# Reading a minibinder interface on a Dyadobacter DUF2141 protein

The target is a DUF2141 domain-containing protein from Dyadobacter, possibly one domain of it: MRKGLILSLFLIPLFSVTRVSTPVTLSVTITNIRHVKGKLWIAIFRPNEKFEGRPGIYRILPVALHDQMQVKIELEPGKYALAVYHDLNGNNELDKNFIGIPKEPYGFSNNFRPRFSPPKFEDCAFDVAAAGNSITVKLTD

The starting design is a 75-residue minibinder: MKLKSVEVKKISDNILAVIFYQEDDDGNKIKDVLELRPTAKALLEQKDNFKDFFEDEGEPELGDDFIKQLFEYIQ

Predicted structure:
């Protein structure tokens, strides 16, 4: 019996489930910036978050440029929806008229424009892969 | 989240990066980068808006430091 040894192979995965997720870069280009004043609020939602509620990820940045700005944000790979709000007076509030339409400039990922109902996560959904992503968000007038 | 420092860095011939170093409530370090194409001189024309931002964030000394860093690039 010199040959015919068949080694039973372990089916143990070589890669561990303990692998740490590495952040990647989301590049957001915000366009139609009419006023160099106040703050930009960037709200980033995961699929399990109510899109009209509190975002899981939140950034506040100075408005530095007329017309457009580029912001790089580190995120884990995944699916997101994004909203930008231009707080013109710096009061940290979204100013709305009494029917809930924002009074200050705003924008959504995919440049989605709500018509008859609030936006849904699926309308604004985009993916951030391990290579990152780049999106453009146009503010309303 | 708490703003800890700000760095102005020239990353190419026509791009300034404004790097915001922050710390979340759990102590994790967060870095956000504003990539800006105007000159340091053009940014200094907006200095009052930047100073207001840093005051609102409770870090007026970082605002002064940011402005000082912009002056280094006016040459």
């Amino acid at each position: 019996m010199r040959k015919g040894l068949i080694l039973s192979l372990f089916l143990i995965p070589l890669f561990s489930v303990t692998r740490v997720s590495t952040p990647v870069t989301l590049s957001v280009t915000i366009t139609n910036i009419r006023h160099v004043k106040g703050k930009l609020w960037i709200a980033i939602f995961r699929p399990n978050e109510k899109f009209e509620g509190r975002p899981g990820i939140y950034r506040i940045l100075p408005v530095a440029l007329h017309d457009q700005m580029q912001v790089k944000i580190e995120l884990e790979p995944g699916k997101y929806a994004l909203a930008v709000y231009h707080d013109l007076n710096g009061n940290n509030e979204l100013d709305k008229n009494f029917i809930g339409i924002p009074k200050e400039p705003y924008g959504f990922s995919n440049n989605f424009r709500p018509r008859f109902s609030p936006p849904k996560f699926e309308d604004c959904a985009f993916d951030v892969a391990a290579a990152g992503n780049s999106i453009t968000v146009k503010l309303t007038d | 989240m708490k703003l800890k420092s700000v760095e102005v860095k020239k990353i190419s011939d026509n791009i300034l990066a404004v790097i915001f170093y922050q710390e979340d409530d759990d102590g994790n370090k967060i870095k956000d980068v504003l990539e800006l194409r105007p000159t340091a001189k053009a940014l200094l024309e907006q200095k009052d808006n930047f100073k207001d931002f840093f005051e609102d964030e409770g870090e007026p000394e970082l605002g002064d430091d940011f402005i000082k860093q912009l002056f280094e690039y006016i040459q």

The site spans two target strands and nearby loops. The binder's strand 3 pairs with one strand through backbone hydrogen bonds to the target's Gln70 and Lys72. Its helix 1 and strand 2 face the target stretch from Ile60 to Leu65, and the helix also reaches target residues Val36 to Lys39.

Every structure and binding effect here is computed, not measured. Each trial mutates the running best, initially the starting design, and is compared with it.

## The helix face and the strand edge

Trial 1 combines Q46V, F53T and D56K, and predicted binding is much weaker. In the starting helix, Gln46 rests on the target's Val36, Phe53 covers its Lys39 and Ile60 to Pro62, and Asp56 forms a salt bridge with Lys39. The variant has no reliable pose. Losing the ring and facing a lysine with another lysine are both plausible causes.

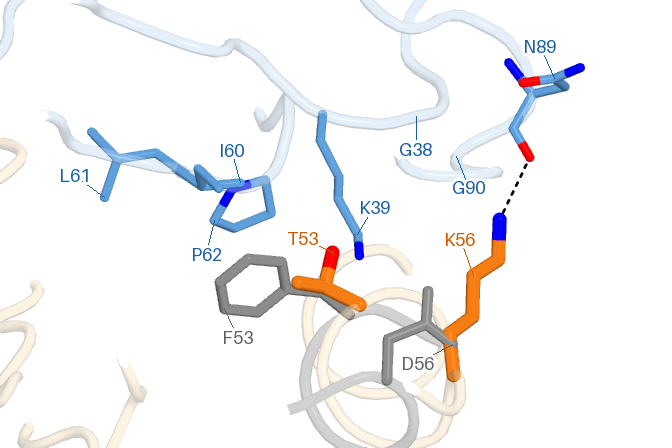
F53T and D56K near the target's Lys39 and Ile60 to Pro62, with old side chains gray, new ones orange and target residues blue. Here and below, any dashes link polar atoms that lie close in one sampled model; only those that persist from model to model count as bonds in the text.

For the F20S, L43F variant of trial 2, predicted binding deteriorates sharply. The binder's Phe20 lies against the target's Leu61 and Pro62, while its Leu43 only grazes Ala64 and Leu65. No dependable complex emerges. Small, polar serine presumably leaves a greasy patch uncovered, although the bulkier residue 43 could also interfere.

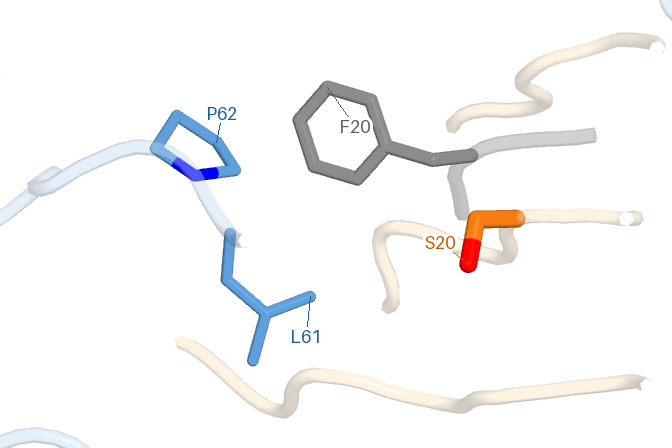
F20S beside the target's Leu61 and Pro62.

If L34E and F50L are made, in trial 3, the binder is expected to bind far worse. Its Leu34 originally sits on the target's Met69 and Val71, and its Phe50 on Pro62 and Ala64. The variant's placement is uncertain, but a carboxylate would pay heavily for shedding water among such nonpolar neighbours.

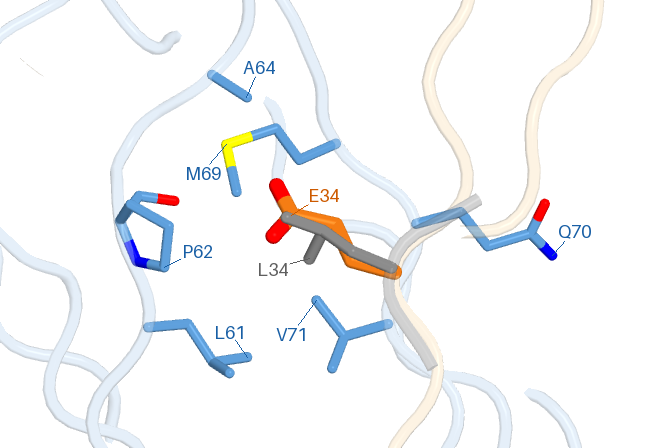
L34E near the target's Pro62, Met69 and Val71.

In trial 4, the binder bearing V33A, R37Y and P38F is predicted to stick far worse than the running best. Before mutation, Val33 bonds through its backbone to the target's Lys72, Arg37 hydrogen-bonds to Gln70, and Pro38 leans on Leu65. Again no pose is trustworthy. Alanine favors strands less than valine does, and new rings may distort the loop. The starting design remains the running best.

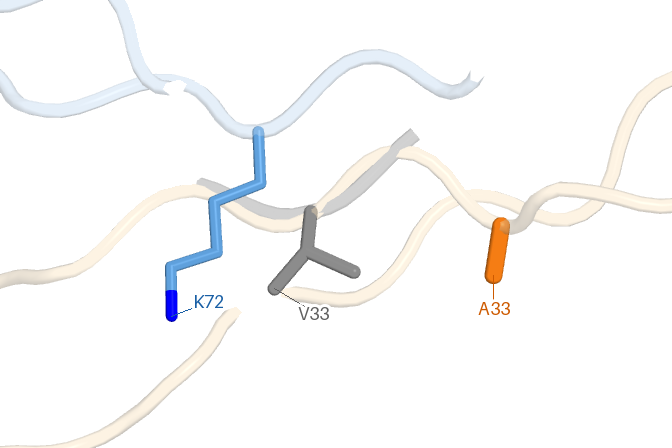
V33A beside the target's Lys72, with the variant laid onto the earlier design's pose.

## Along helix 1

Binding after E57M and D65E, in trial 5, is predicted to be stronger. The binder's Glu57 brushes the target's Lys39 and Ile60, whereas Met57 brushes only Ile60. Residue 65, in helix 2, makes no lasting target contact in either form. Methionine may suit an isoleucine neighbour, and glutamate favors helices more than aspartate, but the contacts do not explain the gain. Both mutations are carried forward.

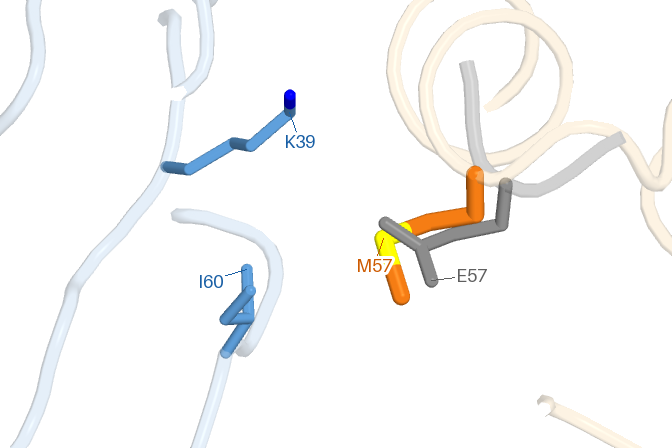
E57M near the target's Lys39 and Ile60.

For the R37S, Q46M, I67V variant of trial 6, computed binding improves greatly. The binder's residue 46 moves from the target's Val36 to Ala64, and its Glu45 and Asn49 now lie against Val36, while Pro38 eases off Leu65. Arg37 is by now only marginally in contact, as is its replacement, and residue 67 stays off the interface. Nonpolar methionine may seat the helix better, though its share cannot be separated. All three mutations are kept.

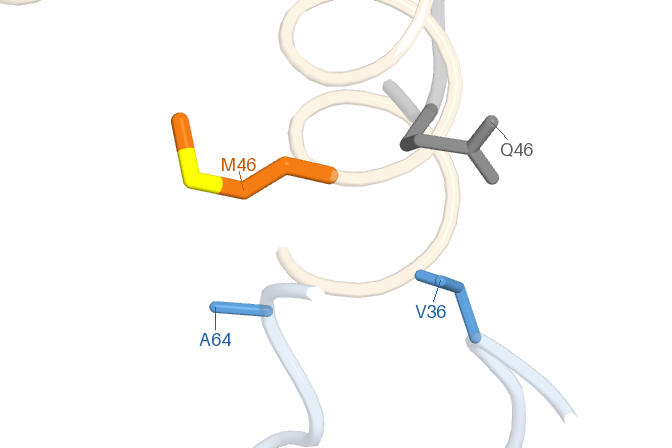
Q46M with the target's Val36 and Ala64.

If F20M, A42P and F53I are made, in trial 7, the binder should bind far worse, and the prediction settles on no pose. The variant gives up the rings that flank the target's Leu61 and Pro62. It also replaces Ala42, which skims the target's Leu65, with proline, which can disrupt a helix. Either the side-chain shapes or the backbone could be responsible.

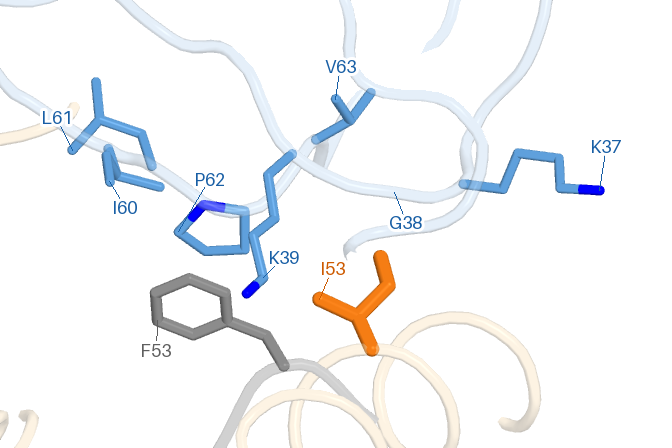
F53I facing the target's Lys39 and Ile60 to Pro62.

The binder bearing E35I and N49R, in trial 8, is predicted to stick worse than the running best. Ile35 keeps the backbone bond to the target's Gln70 but cannot form glutamate's salt bridge with Lys72. The binder's Asn49 hydrogen-bonds to the backbone of target residues Gly38 and Val63, while Arg49 merely rests on Val36. Glu45 and Met46 also lose their packing. The short amide seems to fit where the long arginine does not.

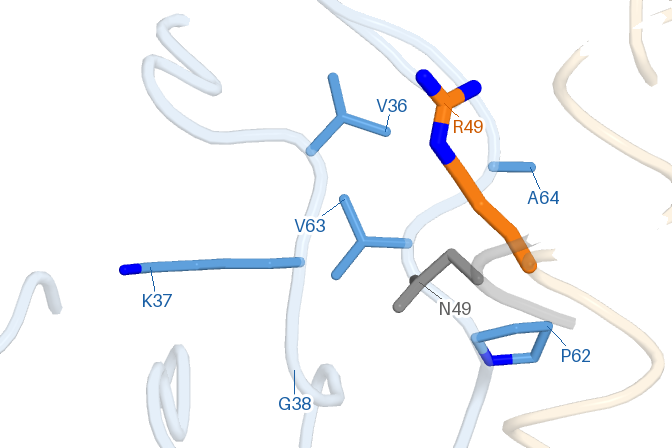
N49R among the target's Val36, Lys37, Gly38 and Val63.

## Strand 3 and its neighbours

Predicted binding after F20P, E35R and L36S, in trial 9, is much weaker. Pro20 scarcely reaches the target's Leu61, and Ser36 gives up leucine's hold on Ala64 and Leu65. Arg35 retains the backbone bond but puts positive charge beside the target's Lys72. A salt bridge from the binder's Lys31 to the target's Glu74 also disappears. Lost nonpolar cover and charge repulsion probably add up.

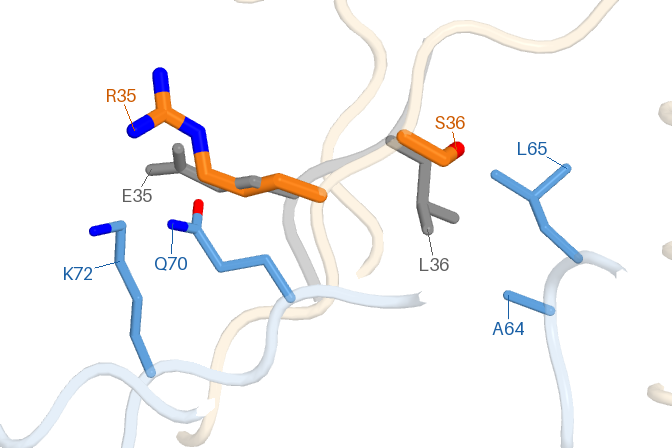
E35R and L36S with the target's Ala64, Leu65, Gln70 and Lys72.

For the F20L, Q22L, D32W variant of trial 10, predicted binding falls steeply. Leu20 only grazes the target's Leu61, and Leu22 loses glutamine's faint contact. Trp32 spreads across the target from Tyr58 to Leu61, at the price of aspartate's salt bridge with Arg59, and the Lys31 bridge goes too. The broad new surface apparently does not repay these losses.

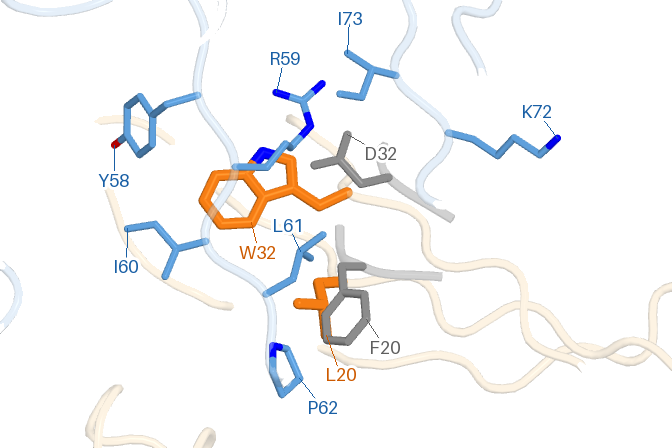
D32W and F20L along the target's Tyr58 to Pro62.

If L36E, E45Q and N49G are made, in trial 11, the binder is expected to bind far worse. Glu36 lies against the target's Gln70 instead of the nonpolar Ala64 and Leu65. Gln45 leaves the target's Val36, and Gly49 has no side chain to bond with Gly38 and Val63. Both strand and helix lose contact, and glycine may also loosen the helix.

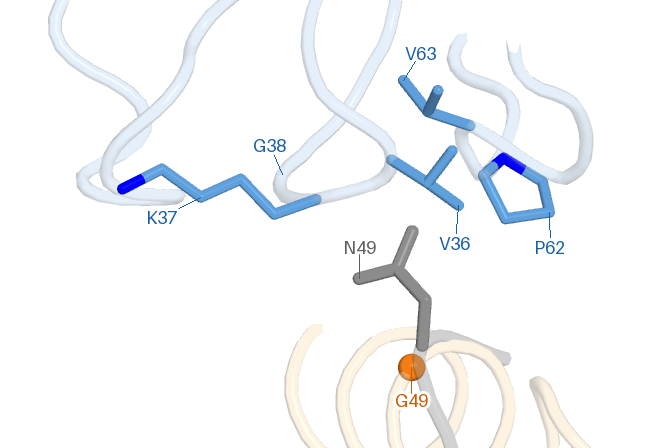
N49G opposite the target's Val36 to Gly38 and Val63.

In trial 12, the binder bearing K31R, V33F and F53S sticks worse than the running best in the prediction. Arg31 preserves the salt bridge to the target's Glu74, and Phe33 keeps its backbone bond while adding side-chain contact with Lys72. Ser53 hydrogen-bonds to the target's Gly38 backbone and still meets Lys39 and Pro62, but uncovers Ile60 and Leu61. That is the likeliest cost, perhaps cushioned by the new contacts.

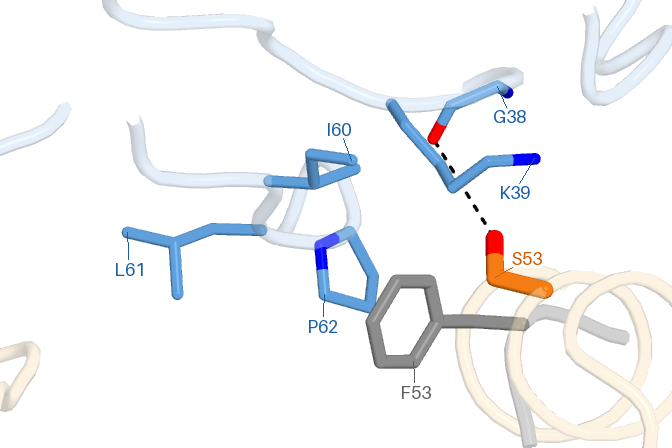
F53S near the target's Gly38, Lys39 and Ile60 to Pro62.

Binding after K31L and D32F, in trial 13, is predicted to be weaker. These mutations remove the salt bridges to the target's Glu74 and Arg59, respectively. Leu31 hardly touches the target, while Phe32 lies on Arg59 and Leu61, and the binder's Phe20 loses Leu61. As with tryptophan, a ring at position 32 seems a poor trade for a matched charge.

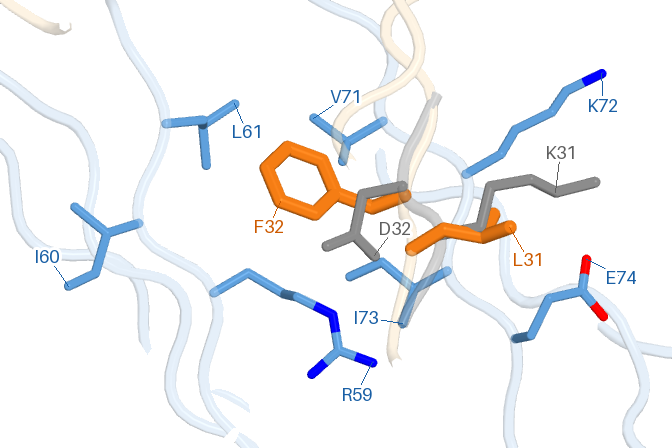
D32F and K31L near the target's Arg59, Leu61 and Glu74.

## Around the target's Tyr58 to Ala64

For the M1Y, S37L, F50L variant of trial 14, modelled binding deteriorates markedly. The binder's Met1 rests on the target's Tyr58 and bonds to it through the backbone. Tyr1 loses that bond but reaches Arg59 and hydrogen-bonds to the Ile60 backbone. Leu37 grazes the target's Leu65 as serine does, and Leu50 keeps phenylalanine's partners, Pro62 and Ala64. Leucine may fill that space less well, but the contacts leave so large a drop unexplained.

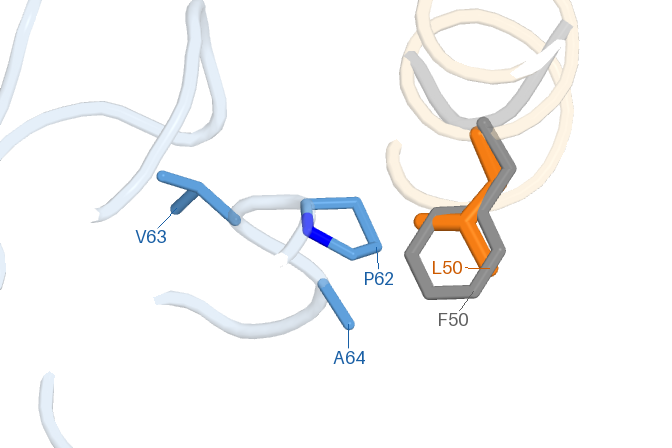
F50L over the target's Pro62, Val63 and Ala64.

If M1Y, P38I and F53Y are made, in trial 15, the binder is predicted to bind far worse. Tyr1 behaves as before, and Ile38 loses proline's light touch on the target's Leu65. Tyr53 retains phenylalanine's partners and adds a hydrogen bond to the target's Ile60 backbone. Extra hydrogen bonds need not help, since polar groups must first give up water. M1Y, shared with the previous trial, is also a suspect.

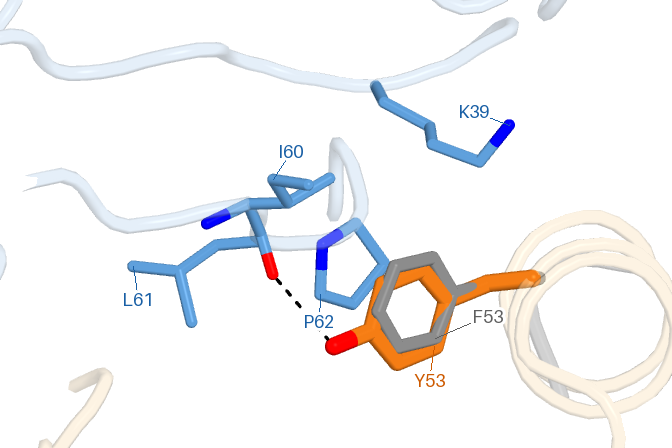
F53Y against the target's Lys39 and Ile60 to Pro62.

The binder bearing V33N, P38L and M46F, in trial 16, is expected to stick far worse than the running best. Leu38 gains the target's Ala64 and Leu65, and Phe46 spans its Val36 and Ala64. However, the pose shifts, Asn33 loses the backbone bond to Lys72, and the Lys31 salt bridge breaks. Asparagine's low strand preference or the added bulk may pull the strands out of alignment.

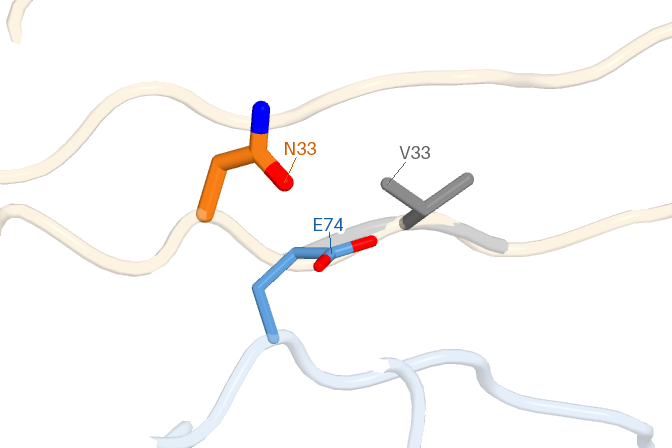
V33N near the target's Glu74, with the old binder laid onto the new pose.

Binding after Q22S, L34I and Y73F, in trial 17, is predicted to be stronger. Ile34 keeps the target's Met69 and trades Val71 for Pro62. Ser22 drops glutamine's slight contact with Ile60 and Leu61, and the binder's residue 73 remains off the interface. Elsewhere, Met1 gains the target's Arg59 and Ile60, and Asp25 forms a salt bridge with Arg54. Isoleucine's strand-favoring branch may help, as may the room left by serine. This variant becomes the running best.

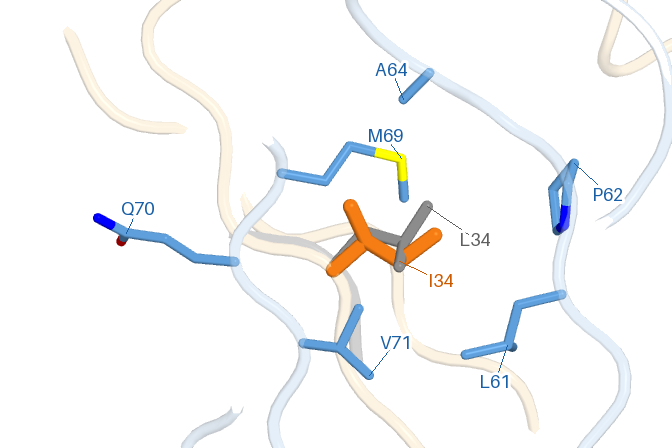
L34I among the target's Pro62, Met69 and Val71.

For the F20W, I34M, F53I variant of trial 18, predicted binding worsens greatly. Trp20 still meets the target's Leu61 and Pro62, and Met34 adds Leu61 to isoleucine's partners. Ile53 picks up Gly38 but leaves Ile60 and Leu61, and the binder's Met1 lets go of Tyr58 and Ile60. Larger side chains may crowd one side of the patch while the other goes uncovered.

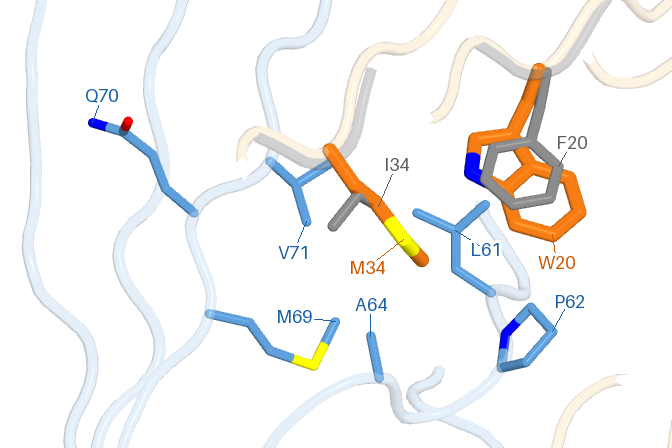
I34M and F20W near the target's Leu61, Pro62 and Met69.

## What the target wants from a binder

The overall best design comes from trial 17: MKLKSVEVKKISDNILAVIFYSEDDDGNKIKDVIELSPTAKALLEMKDNFKDFFEDMGEPELGDEFVKQLFEFIQ

It carries Q22S, L34I, R37S, Q46M, E57M, D65E, I67V and Y73F. Its modelled interface is confident, and its predicted binding is far stronger than that of the starting design.

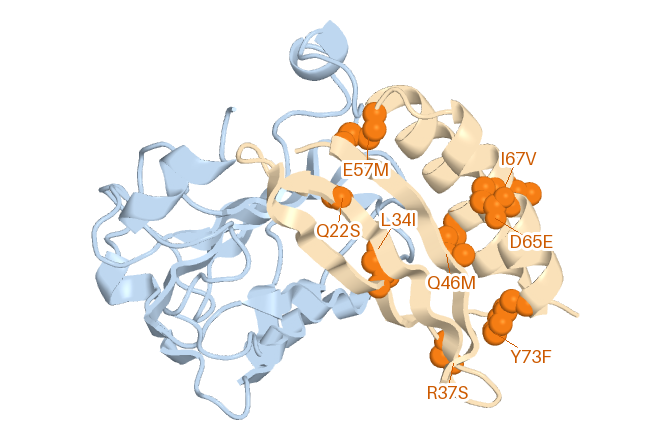
The final complex, with the target pale blue, the binder pale orange and side chains that differ from the start as orange spheres.

Mutations always come in groups here, so each preference is an inference. The predictions favor nonpolar cover over the target's Ile60 to Leu65, with phenylalanine at binder positions 20, 50 and 53. Every variant replacing one of these fares worse, even with another aromatic. Around them, the favored binder residues are Ile34 against Pro62 and Met69, Leu36 and Met46 against Ala64, and Met1 and Met57 near Ile60.

The predictions also favor precise polar pairing. Binder residues 33 and 35 hold the backbone of the target's Lys72 and Gln70, and Asn49 bonds to that of Gly38 and Val63. Charges are best matched: the binder's Asp25, Asp32, Glu35 and Asp56 face the target's Arg54, Arg59, Lys72 and Lys39, and its Lys31 faces Glu74.

The predictions argue against charged or small polar side chains on the nonpolar patch, positive charge beside the target's lysines, rings in place of salt bridges, and residues that unsettle the binder's paired strand or helix.